Client: A tyrosine on one of the target's helices stands out at this site, with both binder helices leaning on it. The target is a bacterial HTH cro/C1-type domain-containing protein.

Its sequence: MSNDKEQVHNRIAVLRAERGVSRRALADALGVHYQTIGYLERGEYSPSLHLALRIAEHFEVPVEVVFSLTPFPRLGSTT

The starting 66-residue minibinder: SSPEEDAATIAMYDQMIKDSKADIAALKAEGADLDPGLYGRLYRLYEDDLEWLKEQKAAFIRARNQ

This is the structural model for those sequences.
């Protein structure tokens, strides 16, 4: 039985833009396929805890800045 | 590689290009509230990715035709 209704929200696109990091560069840094980053950003793929922590580490922010079970403000918000 | 594998690779690039174009369209449609500098950087990153994907597809096709 799957809980497909529960969604993990993220601010990956905003963080990449703030740091000038392309999807390709992020995928390379994480050792994942380019499409995985796209799926993550669109909320179509929930990362493992390990991957979520690696992404947060890459951006040098706490994991809750990057991922949340509740929606973030619209694209471009820094809160 | 087999013809079936080559077709799947081309379809993969086509899907990535389609998704990249959709990301740009969504940014244009919904990005009015973004800080202008952030909007510009995200737009350029998406455009750079799109151009990179198009070149990857073209390079694959050239290699297949040789």
């Amino acid at each position: 039985m799957s809980n497909d209704k529960e969604q993990v929200h993220n601010r990956i696109a905003v963080l990449r833009a703030e740091r000038g990091v392309s999807r390709r560069a992020l995928a390379d840094a994480l050792g994942v396929h380019y499409q995985t980053i796209g799926y993550l950003e669109r909320g179509e793929y929930s990362p493992s805890l390990h991957l979520a922590l690696r992404i947060a580490e890459h951006f040098e922010v706490p994991v809750e800045v990057v991922f949340s079970l509740t929606p973030f403000p619209r694209l471009g918000s820094t809160t | 590689s087999s013809p079936e594998e080559d077709a799947a690779t081309i379809a993969m690039y086509d899907q990535m290009i389609k998704d990249s174009k959709a990301d740009i369209a969504a940014l244009k449609a919904e990005g009015a509230d973004l800080d202008p500098g952030l909007y510009g950087r995200l737009y350029r990153l998406y455009e750079d990715d799109l151009e990179w994907l198009k070149e990857q597809k073209a390079a694959f096709i050239r290699a297949r035709n040789q």

Consultant: That tyrosine is Y34. Every structure and outcome here comes from computational prediction, not measurement.

Client: Should the binder swap Y46H, in helix 2, weaken binding?

Consultant: No, it should bind about the same. Tyrosine grazes the target's A13, R16, R23 and E41, while histidine brushes just the arginines. The starting design stays the parent, our best so far.

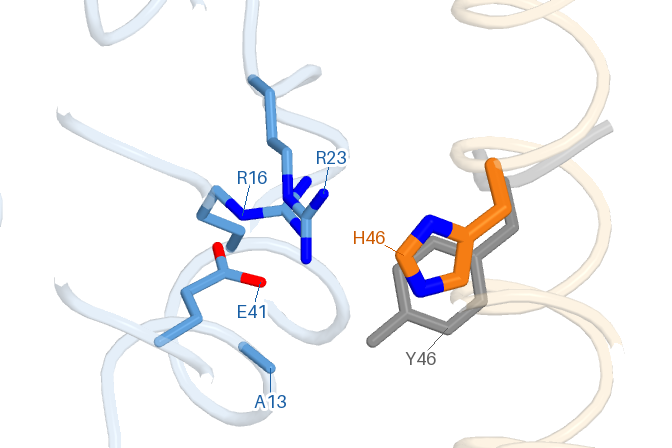
Y46H beside target A13, R16, R23 and E41, with the old side chain gray, the new one orange and target residues blue. These views use one predicted model apiece and draw its polar contacts as dashes; the text follows the consensus of the predictions, so the two can differ.

Client: Assume D19Q in helix 1 and R41F in helix 2. Is binding predicted to drop?

Consultant: Yes, it's predicted to drop sharply. In the parent, D19 forms a salt bridge with target R42, and R41 hydrogen-bonds to the backbone of target A17. Glutamine lacks the charge and phenylalanine the donor, but the variant has no reliable pose to show which matters.

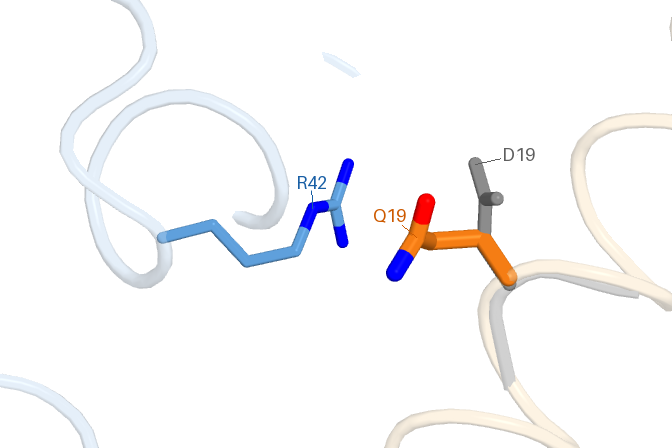
D19Q laid onto the parent's pose, beside target R42.

Client: What's the outcome of L45S, in helix 2?

Consultant: No meaningful shift in predicted binding. Leucine rests against the target's A17, G20, V21 and S22. Serine instead hydrogen-bonds to target R16, which may offset the lost packing.

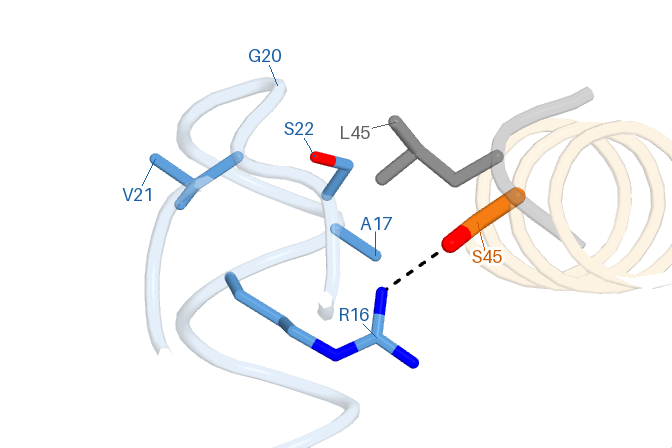
L45S with target R16, A17, G20, V21 and S22.

Client: Do E30Q in helix 1 and L34Q in the loop make a better or worse binder?

Consultant: A worse one, by prediction. The parent's E30 skims target R74, and its L34 lies against target L75. The variant can't be placed with confidence, so losing that greasy contact is only a possible cause.

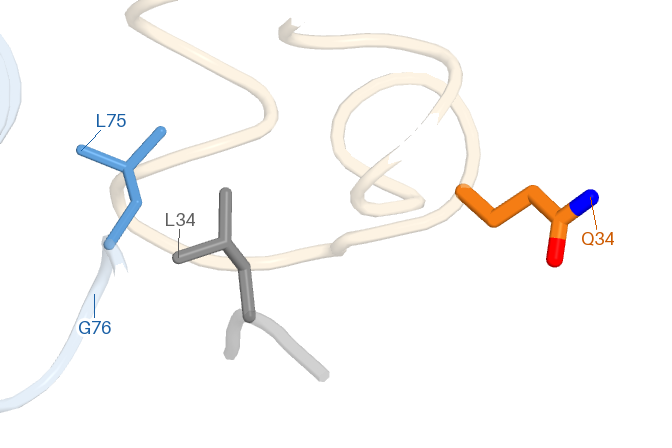
L34Q laid onto the parent's pose, near target L75 and G76.

Client: Suppose someone swaps in D33L in the loop and L42G in helix 2. An upgrade?

Consultant: No, a large predicted downgrade, with no dependable pose. D33 hardly reaches target R74, whereas L42 covers the target's A13 and A17. Glycine would strip that cover and could loosen the helix, though this step doesn't separate the swaps.

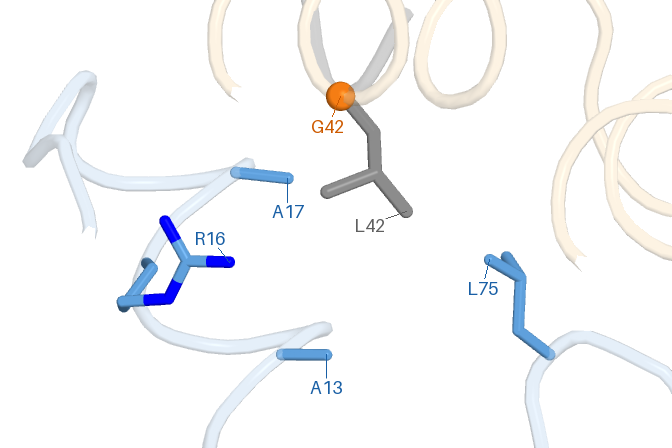
L42G with target A13, R16, A17 and L75.

Client: Give me the expected outcome of D19A.

Consultant: Likely comparable to the parent. Alanine gives up the salt bridge and keeps only a glancing contact with target R42, so that bridge seems dispensable.

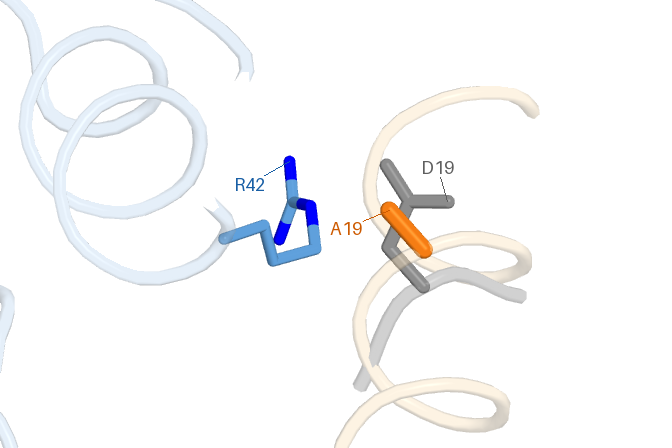
D19A beside target R42.

Client: Should L38Y with W52E, both in helix 2, bind worse than the parent?

Consultant: Yes, worse in the prediction. L38 sits against the target's A17 and E18, but tyrosine meets target L75 instead. W52 spans the target's R24 and Y34, while glutamate keeps only R24. Binder R41 also loses its backbone hydrogen bond. Either swap could be responsible.

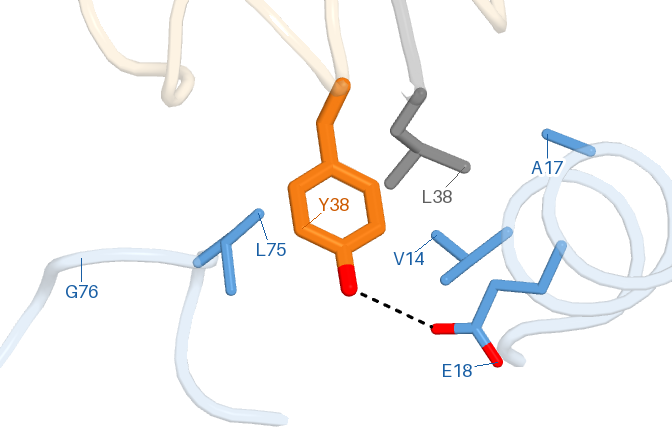
L38Y with target V14, A17, E18, L75 and G76.

Client: With S20L in helix 1, is binding predicted to drop?

Consultant: No, it's predicted to rise. Serine has no lasting target contact, while leucine lightly touches the target's R23 and Y34. Such light contact explains little, though leucine may fill space or steady the helix. S20L joins the parent.

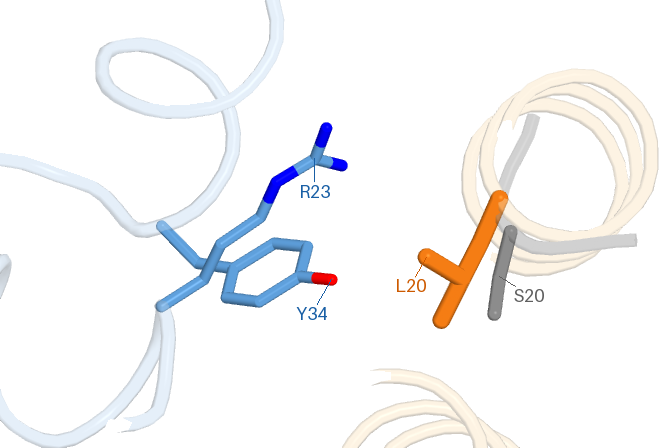
S20L beside target R23 and Y34.

Client: What comes of R44E, in helix 2?

Consultant: No real change in computed binding. Neither side chain holds a contact with the target. A hydrogen bond that this parent's Y46 makes to target E41 disappears at no apparent cost. The swap isn't kept.

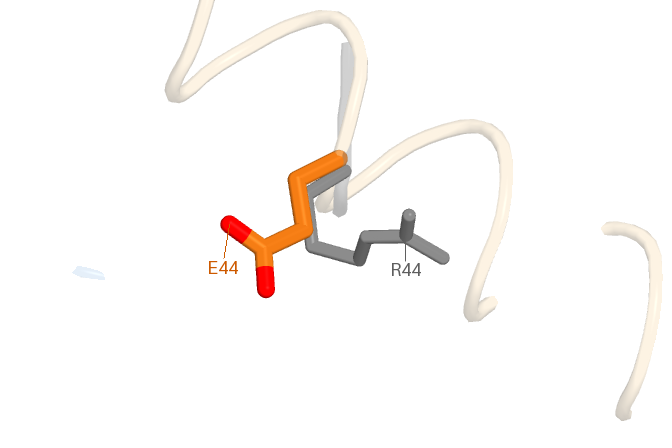
R44E, with no target residue near enough to draw.

Client: Do D19Y and L38R make the binder better or worse?

Consultant: Far worse, as modelled. Tyrosine replaces the salt bridge to target R42 with packing. Arginine gains a salt bridge to target E18 but gives up leucine's fit against the target's V14, A17 and E18. An exposed charge pair may be poor payment for that fit, although the tyrosine could also hurt.

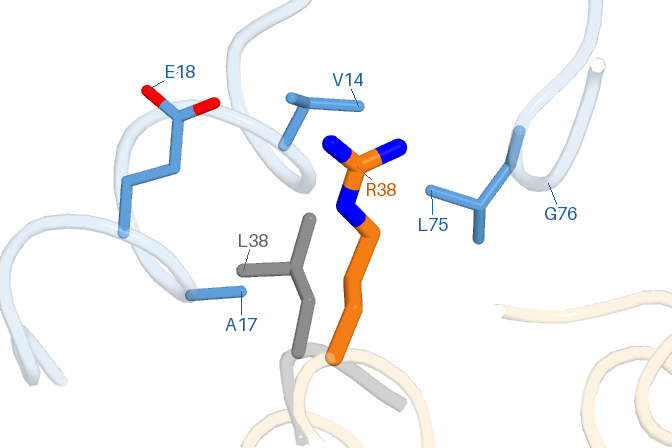
L38R with target V14, A17, E18, L75 and G76.

Client: Would E30Q with Y46N be an upgrade?

Consultant: Yes, a predicted upgrade. Q30 loses the faint touch on target R74. Y46 leans on target R23 and hydrogen-bonds to target E41, whereas the smaller asparagine bonds to target R16. That pairing may suit the site better, but neither swap is tested alone. Both carry forward.

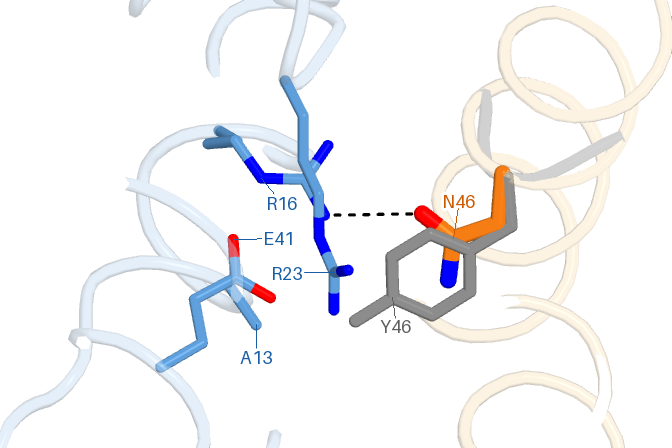
Y46N with target A13, R16, R23 and E41.

Client: What do you expect from D35N in the loop with D49R in helix 2?

Consultant: Binding is likely much impaired. D35 only skirts target G76, but D49 hydrogen-bonds to the backbone of the target's R23 and R24 and nestles against its R23 and Y34. Aspartate can accept bonds from backbone amides, which arginine's long, positive side chain cannot. That is a plausible cause, unconfirmed because the swaps come together and the new pose is uncertain.

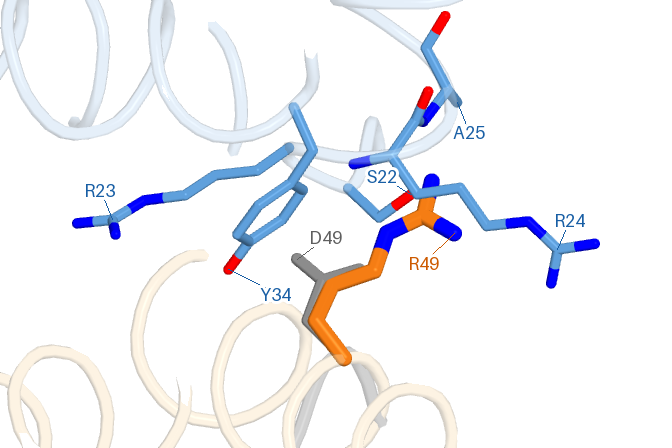
D49R laid onto the parent's pose, with target S22, R23, R24, A25 and Y34.

Client: Should D23E in helix 1 with Y39L in helix 2 bind worse?

Consultant: No, it's predicted to bind better. Glutamate keeps aspartate's salt bridges to the target's R23 and R42, despite approaching the like charge of target E41. L39 grazes target L75, where tyrosine has no stable contact, and binder M12 and M16 now settle on target H33. The pair may seat helix 1 better, and both enter the parent.

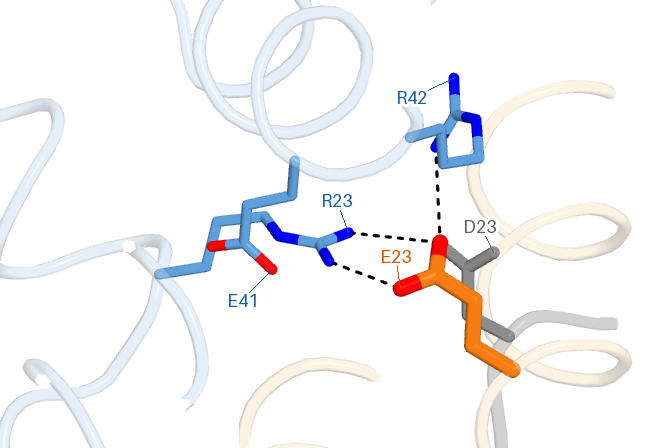
D23E with target R23, E41 and R42.

Client: Assume L20T, plus E47K in helix 2. Does predicted binding fall?

Consultant: Yes, it's predicted to fall steeply. Threonine hydrogen-bonds to target Y34, which leucine only brushes, yet binder E23 loses its bridge to target R42 and binder N46 its bond to target R16. Position 47 stays off the target either way. Lost hydrophobic bulk or the reversed charge might shift the helices.

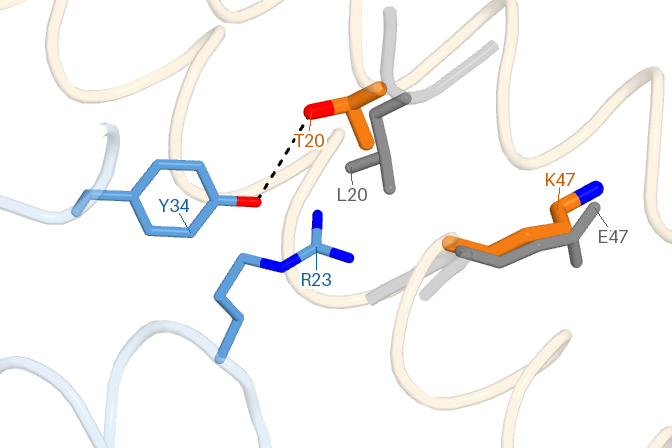
L20T and E47K, with target R23 and Y34.

Client: What's the outcome of R41S?

Consultant: A reduction in predicted binding. Arginine hydrogen-bonds to the backbone of the target's A17 and E18, while serine reaches only A17. Binder D19 also parts from target R42, and binder M12 from target H33. Arginine's reach seems useful, and the parent keeps it.

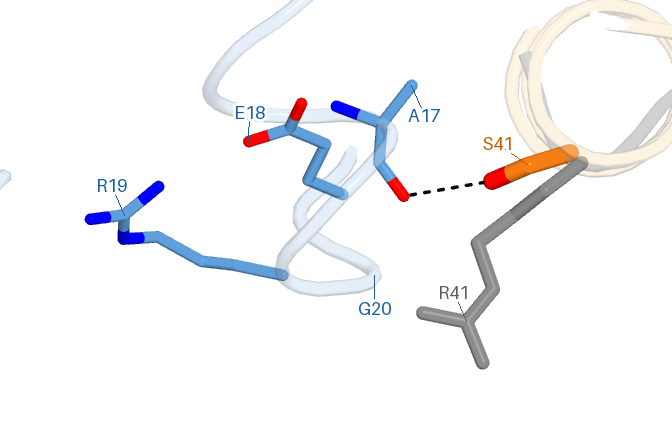
R41S with target A17, E18, R19 and G20.

Client: Does D19Q alone make a better or worse binder?

Consultant: Neither, as predicted binding stays comparable. Glutamine still lies against target R42 without the salt bridge, and binder M12 and M16 leave target H33. This suggests R41F drives the earlier loss when paired with D19Q, though the parent differs. D19 stays.

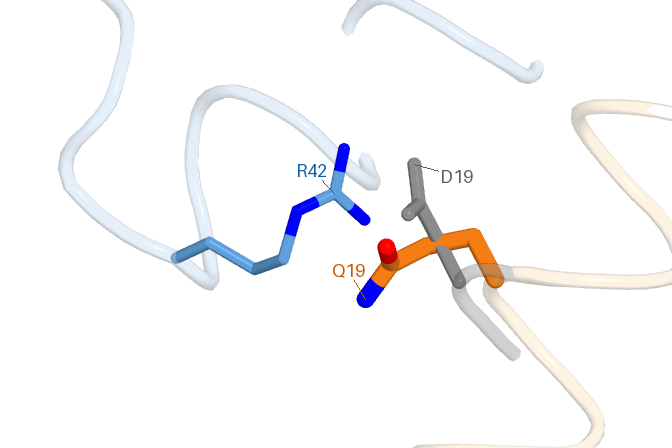
D19Q beside target R42.

Client: Which design comes out best overall?

Consultant: The one carrying S20L, D23E, E30Q, Y39L and Y46N. It is predicted to bind far better than the start, with a confidently modelled interface.

Its sequence: SSPEEDAATIAMYDQMIKDLKAEIAALKAQGADLDPGLLGRLYRLNEDDLEWLKEQKAAFIRARNQ

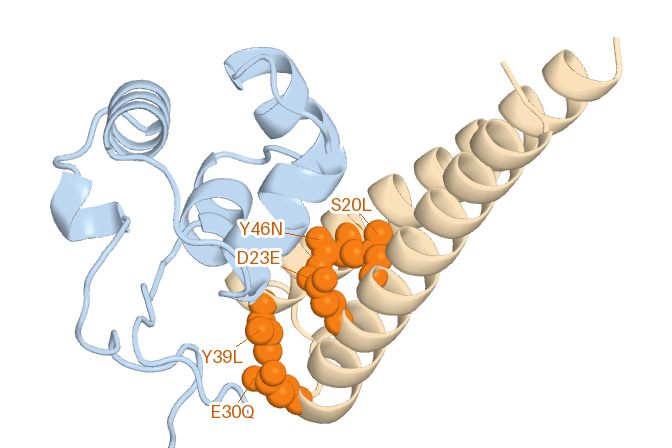
The final complex, with the target pale blue, the binder pale orange and side chains that differ from the start as orange spheres.

Client: So what does this target want from a binder?

Consultant: The predictions favor hydrophobic cover for target Y34, from binder M16, W52 and L53, and binder leucines at 38 and 42 over the patch around target A17. For polar contacts, they favor an acid at 23 between the target's R23 and R42, aspartate at 49 against the backbone of target R23 and R24, and arginine at 41 reaching the backbone of target A17 and E18. Leucine at binder position 20 helps by itself, while N46 and E23 are supported only alongside their companion swaps.

Binder position 19 tolerates alanine or glutamine, 44 glutamate, and 45 serine. The predictions discourage shortening binder R41 to serine. On the weaker evidence of paired swaps, they also discourage threonine at 20, glutamine at 34, tyrosine or arginine at 38, phenylalanine at 41, glycine at 42, arginine at 49 and glutamate at 52.